Sequence variants of a nanobody against a Treponema protein

The target is a DUF2442 domain-containing protein from Treponema: MHEKNGIVYSDNPEPMLTVLEIKHMYSGVYMVKFSNDQIRLFDSTILKGEVFEPLSRPEIYENPMLKYGIVTWNNGQIDCSPEYMYKNSYEYNKSEIVVA

The starting nanobody, numbered sequentially rather than by an antibody scheme: EVQLVESGGGLVQPGGSLRLSCAASGRDGILIVDAWYRQAPGKGRELVAGIIFPGNTHYADSVKGRFTISRDNAKNTLYLQMNSLRPEDTAVYYCAAFLLDDSLGDNTLGNIYFYWGQGTLVTVSS

Co-folded model of the target and the binder:
Amino acid sequence: MHEKNGIVYSDNPEPMLTVLEIKHMYSGVYMVKFSNDQIRLFDSTILKGEVFEPLSRPEIYENPMLKYGIVTWNNGQIDCSPEYMYKNSYEYNKSEIVVA
Amino acid sequence: EVQLVESGGGLVQPGGSLRLSCAASGRDGILIVDAWYRQAPGKGRELVAGIIFPGNTHYADSVKGRFTISRDNAKNTLYLQMNSLRPEDTAVYYCAAFLLDDSLGDNTLGNIYFYWGQGTLVTVSS
Repeated sequence: MHEKNGIVYSDNPEPMLTVLEIKHMYSGVYMVKFSNDQIRLFDSTILKGEVFEPLSRPEIYENPMLKYGIVTWNNGQIDCSPEYMYKNSYEYNKSEIVVA
Repeated sequence: EVQLVESGGGLVQPGGSLRLSCAASGRDGILIVDAWYRQAPGKGRELVAGIIFPGNTHYADSVKGRFTISRDNAKNTLYLQMNSLRPEDTAVYYCAAFLLDDSLGDNTLGNIYFYWGQGTLVTVSS
């Protein structure tokens, strides 16, 4: 770590993973673009526990929001860290399509 | 060009079974066909079933236990096995596929396109 003008800089920056974009597909499954430029699929139904129970309702799971690179639902009452989402996501399986 | 062709619809009595198929084709590429939707007369289109892989499937509550989604990746074909059919299942059924167009080198969600077939009619009536 080093400092310039009162600002602390990391000498070995491994950038914190953030979510740049999120799009609901269906039934609480999302396409998620991460700050490492990957697009992955995240199935929010794996989130268990009382705090996540509202995610069973369409009006909640259909309306994700981003707050400082973190996905939230229900006016910020529910969140999921980018690292958790990434570790529990699936690589989007790209097909190469040649448009003639 | 991308083509999705649904088949297997028809008229069936309540309690009967049908198996829908969706064949996907594209030029030098394979679309991932992931979902079935349906649209009943006067209603919006709703998800019936989705599949990411064999162990990750999603169903509308109204069809759980009666419908089974599956995919044959080698044939790029999506299936919907419909058992114990009810009059409320009457609808046009559509398959959907997702395609990421990365030709621009910009890996954004705006480059993901949804494709829909023309639909196959399922009528459940005595």

All structures and binding effects here are computed, not measured.

With N107G in CDR3, predicted binding deteriorates relative to the starting design, which stays in place. The asparagine lies against target I39 and makes hydrogen bonds from its backbone to target K33 and from its side chain to the backbone of target D37. Glycine has no side chain to offer, a likely cost, though the variant cannot be placed reliably on the target.

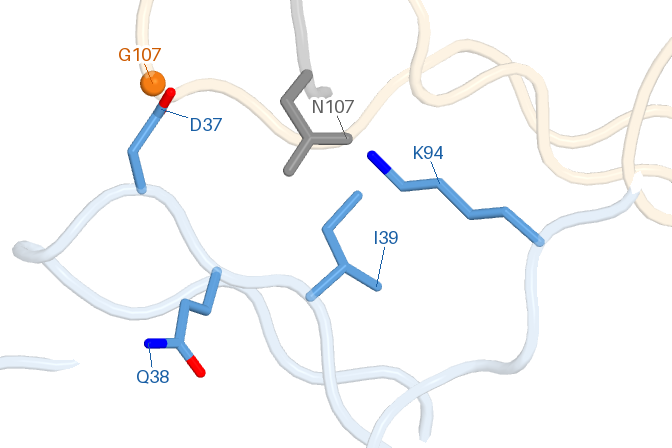
N107G laid onto the earlier pose, with the old residue gray, the new one orange, and target D37, Q38, I39 and K94 blue. These views use one predicted model apiece and draw its polar contacts as dashes; the text follows the consensus of the predictions, so the two can differ.

Benchmarked against the starting design, the G29L variant ranks far higher for predicted binding and becomes the best design so far. Both residues at this CDR1 position only graze target I97, so direct contact does not explain the gain. Elsewhere, binder I32 picks up target M31 as binder F98 loses it, and binder V33 gains target M25 and Y26. Replacing a flexible glycine may favor a loop shape that allows this packing.

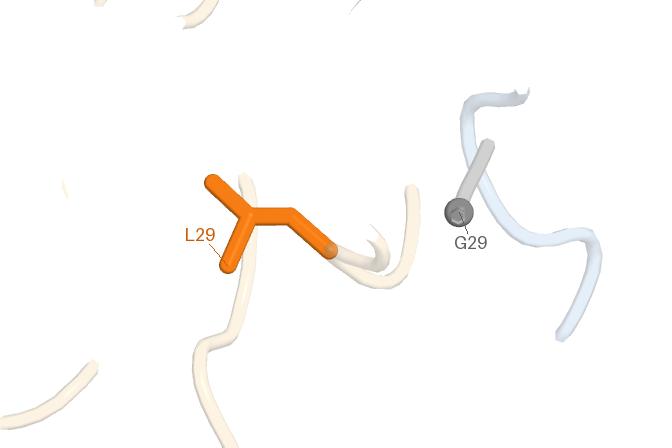
G29L, with the old binder laid onto the new pose.

Predicted binding under G50I+L99Y is severely impaired, and both mutations are dropped. Beforehand, G50 in CDR2 just brushes target Y26, and L99 in CDR3 has no consistent partner. Isoleucine may crowd the tyrosine, but the variant has no dependable pose and neither mutation is tested alone.

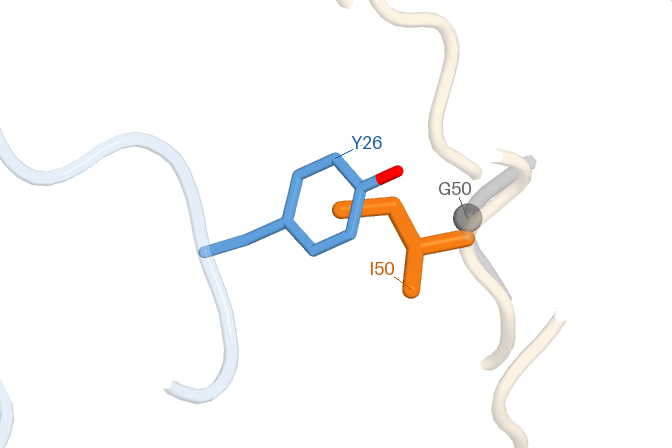
G50I laid onto the earlier pose, beside target Y26.

Carrying L100Y, the binder is expected to attach more firmly, and this mutation joins G29L. The CDR3 leucine rests on target Y92, while the tyrosine meets target I39 in a strand. Binder I32 also gains target L41. The longer aromatic side chain may reach this hydrophobic surface more easily.

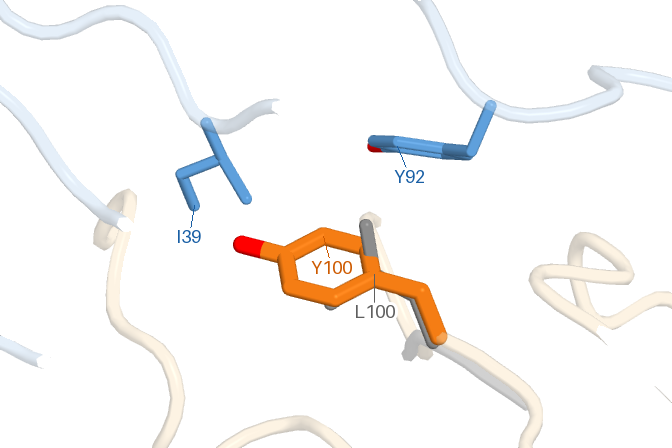
L100Y with target I39 and Y92.

The N107S variant is predicted to lose affinity and is set aside. Serine keeps the backbone hydrogen bond to target K33 but gives up the bond to target D37 and the packing on target I39. Together with the glycine result, this suggests that the position needs asparagine's reach as well as a polar group.

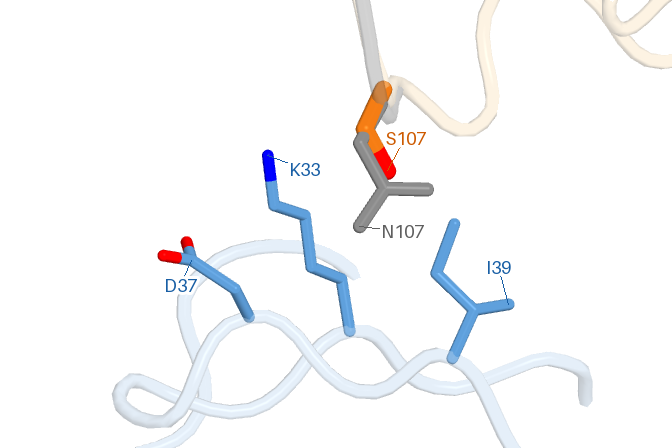
N107S with target K33, D37 and I39.

With I52Q+H58E in CDR2, modelled binding deteriorates sharply, so the pair is left behind. Binder I52 sits against target V29, while binder H58 touches target Y26, S27 and V29 and hydrogen-bonds to target D43. No trustworthy pose emerges for the variant. Glutamine may suit the nonpolar contact poorly, and glutamate may repel the aspartate, but their effects cannot be separated.

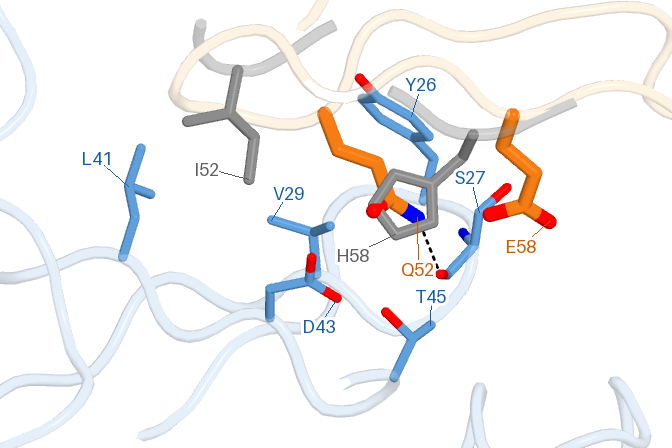
I52Q+H58E with target Y26, S27, V29, L41, D43 and T45.

Compared with the best design so far, the F98W variant ranks about equally for predicted binding, and phenylalanine stays. Either ring at this CDR3 position leans on target M25, so the extra bulk appears to add little. Binder H58 loses its contact with target V29 at no evident net cost.

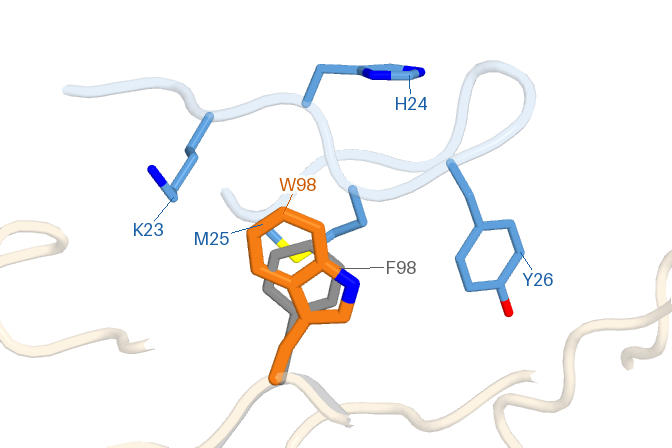
F98W with target K23, H24, M25 and Y26.

Computed binding under V33Y+L99R is greatly impaired, and neither mutation is kept. In the best design so far, binder V33 in CDR1 nestles against target M25, Y26 and L41, and binder L99 now meets target I97. Tyrosine could be too large for the first site, or arginine too polar for the second, but the variant's placement is too uncertain to tell.

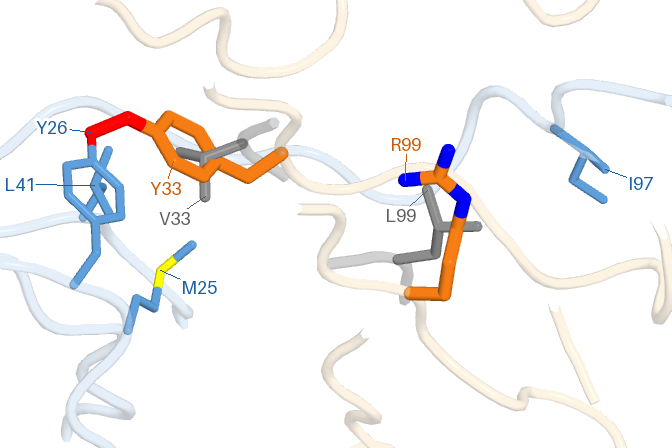
V33Y+L99R with target M25, Y26, L41 and I97.

Carrying L31V+F53L, the binder is predicted to attach much less firmly, and the pair is discarded. In CDR1, L31 shares a backbone hydrogen bond with target S95, whereas valine packs against target I97. In CDR2, leucine preserves phenylalanine's contact with target Y90, and binder I52 gains target L41. These modest changes do not readily explain so large a loss, or show which mutation causes it.

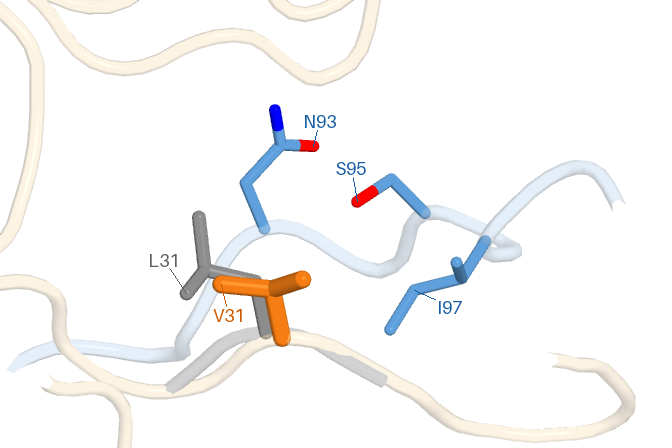
L31V with target N93, S95 and I97.

The L109Y variant is expected to lose much of its affinity, so leucine remains. This CDR3 leucine fits among target E21, I22, K23, M31, K33 and I39, with a backbone hydrogen bond to that glutamate. Tyrosine only skims target E21, and the binder shifts. New contacts form, including a hydrogen bond from binder Y100 to target K33, but CDR1 loses its backbone bonds to target S95 and I97. The ring is probably too bulky for this site on the strands.

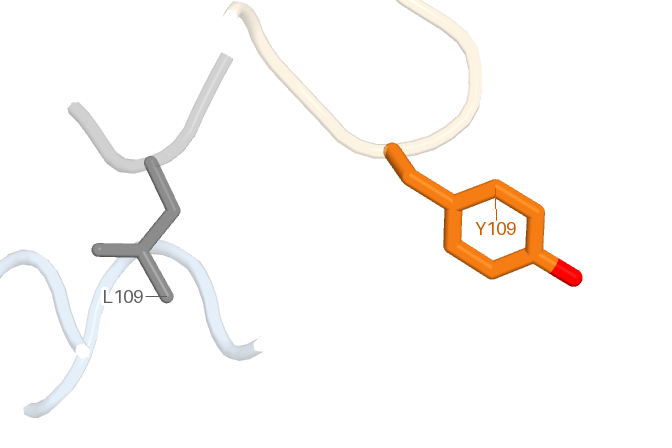
L109Y, with the old binder laid onto the new pose.

With R27I+F53W, predicted binding falls far below that of the best design so far, which is retained. R27 in CDR1 has only glancing contact with target I97 and V99, while binder F53 rests on target Y90. Tryptophan may be too large there, but with two mutations and no reliable pose, the cause stays open.

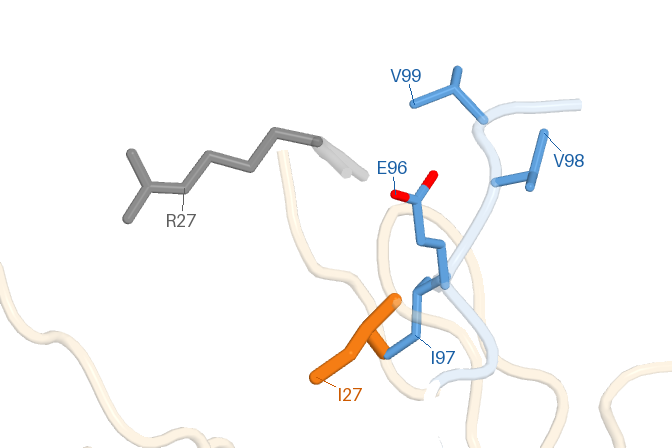
R27I laid onto the earlier pose, with target E96, I97, V98 and V99.

Set against the best design so far, the I30R+P54N variant ranks higher for predicted binding, and both mutations are carried forward. In CDR1, arginine keeps isoleucine's contact with target K94 and trades target Y92 for V98. In CDR2, asparagine lightly touches target Y90, where proline has no steady partner. Binder I52 gains target L41 and Y90, and the backbone of binder L31 bonds to target Y92 instead of S95. Binder A24 loses its packing on target I97, and binder L29 its backbone bond there. The benefit may come from this resettling along the target's C-terminal tail, though neither mutation can be credited alone.

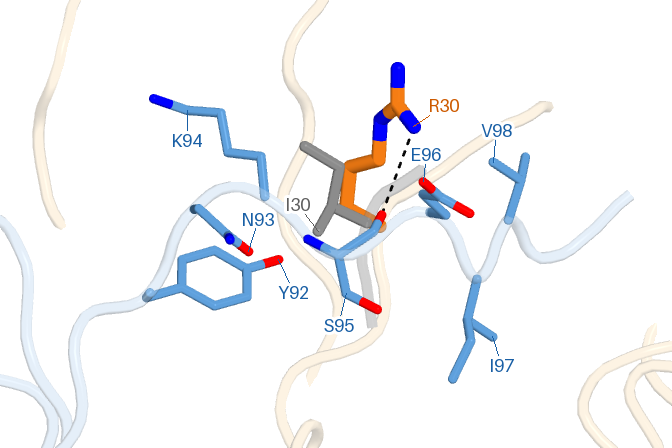
I30R with the target stretch from Y92 to V98.

Modelled binding under F53H is strongly impaired, so phenylalanine is kept. By now it contacts target L41, Y90, E91 and Y92, and histidine exchanges all that for a hydrogen bond to the backbone of target E91. New hydrogen bonds also reach target Y26 and Y90, but binder L31 loses its bond to target Y92, and binder R30 and Y100 leave target K94. The polar gains apparently cannot replace a well-fitted nonpolar ring.

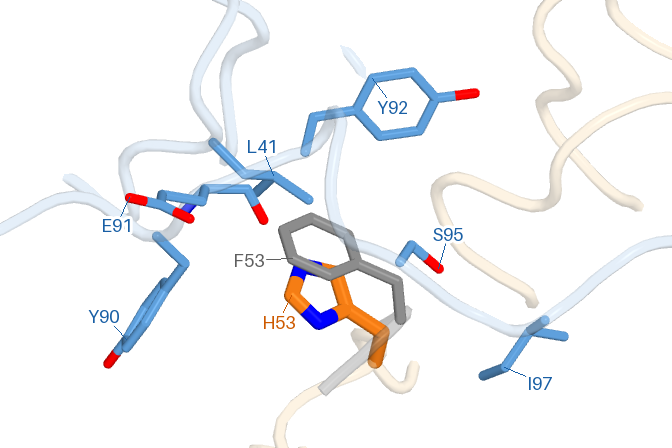
F53H with target L41, Y90, E91, Y92, S95 and I97.

Carrying D28I, the binder is expected to attach about as firmly as before, and the mutation is not adopted. Both side chains at this CDR1 position lie against target V98, which suggests that the contact cares little whether its partner is charged or hydrophobic.

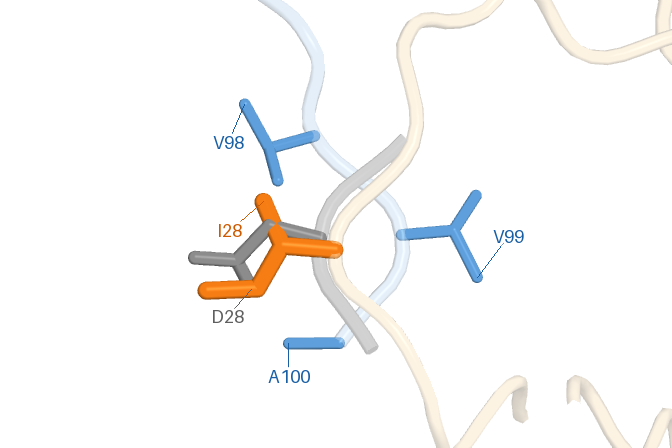
D28I with target V98, V99 and A100.

The F53N+D102Y variant is predicted to lose a great deal of affinity and goes no further. Binder F53 is packed among target L41, Y90, E91 and Y92, whereas D102 in CDR3 hardly reaches target K94. Losing the ring is a plausible cause, given the histidine result, but the variant has no convincing pose and the tyrosine may contribute.

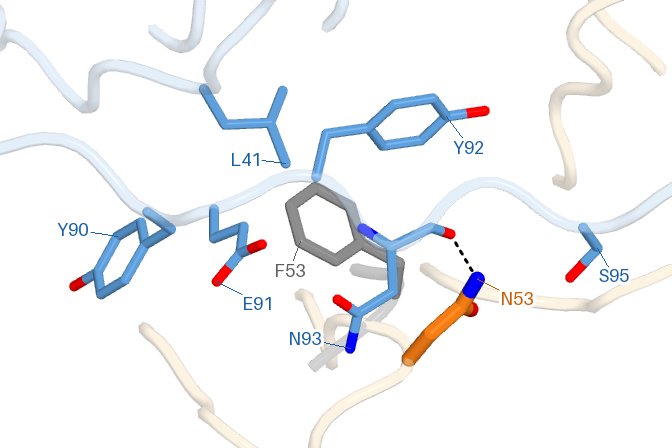
F53N with target L41, Y90, E91, Y92, N93 and S95.

With T108Y in CDR3, computed binding deteriorates, and threonine stays. Its hydrogen bond to target E21 gives way to simple packing by the tyrosine, while binder L109 gains target K33. A hydroxyl on a short side chain seems better positioned to meet the glutamate.

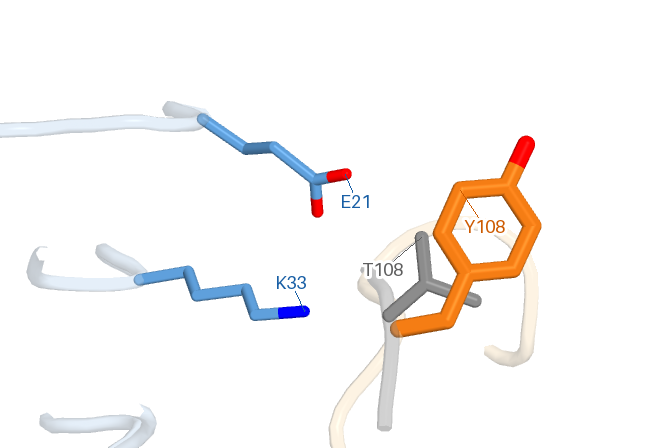
T108Y with target E21 and K33.

The best design overall carries G29L+I30R+P54N+L100Y and ranks far above the start for predicted binding, with a confidently modelled interface: EVQLVESGGGLVQPGGSLRLSCAASGRDLRLIVDAWYRQAPGKGRELVAGIIFNGNTHYADSVKGRFTISRDNAKNTLYLQMNSLRPEDTAVYYCAAFLYDDSLGDNTLGNIYFYWGQGTLVTVSS

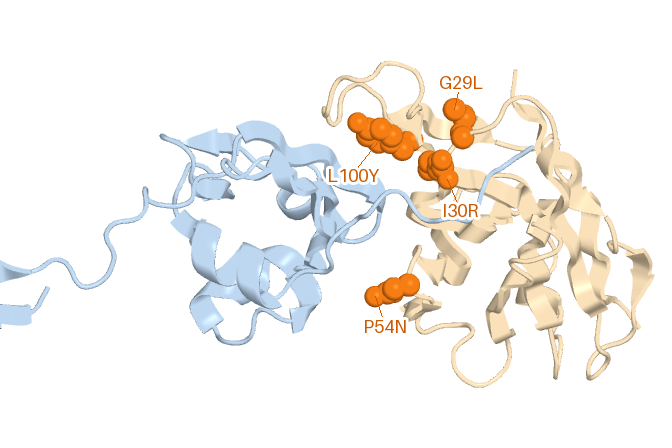
The final complex, with the target pale blue, the binder pale orange and the side chains of G29L+I30R+P54N+L100Y as orange spheres.

The predictions favor a binder that covers the target's strands and holds its C-terminal tail. On the strands, they favor leucine at binder position 109, packed around target I22, M31 and I39, beside two short hydrogen-bonding residues: binder N107 for target K33 and D37, and binder T108 for target E21. Phenylalanine suits binder position 53, bridging target L41 to target Y90 and Y92.

Along the tail, leucine is favored over glycine at binder position 29, and in the final model binder L29 and L31 pair backbone to backbone with target V99 and I97. Tyrosine is favored at binder position 100, where it ends up against target Y92 and K94, and binder R30 and N54 are supported as a pair. Binder positions 28 and 98 tolerate isoleucine and tryptophan respectively.

The predictions argue against shortening binder N107, putting tyrosine at binder positions 108 or 109, or making binder F53 more polar. More tentatively, since the evidence comes from paired mutations, they discourage added bulk or charge opposite the target patch around M25, Y26 and V29.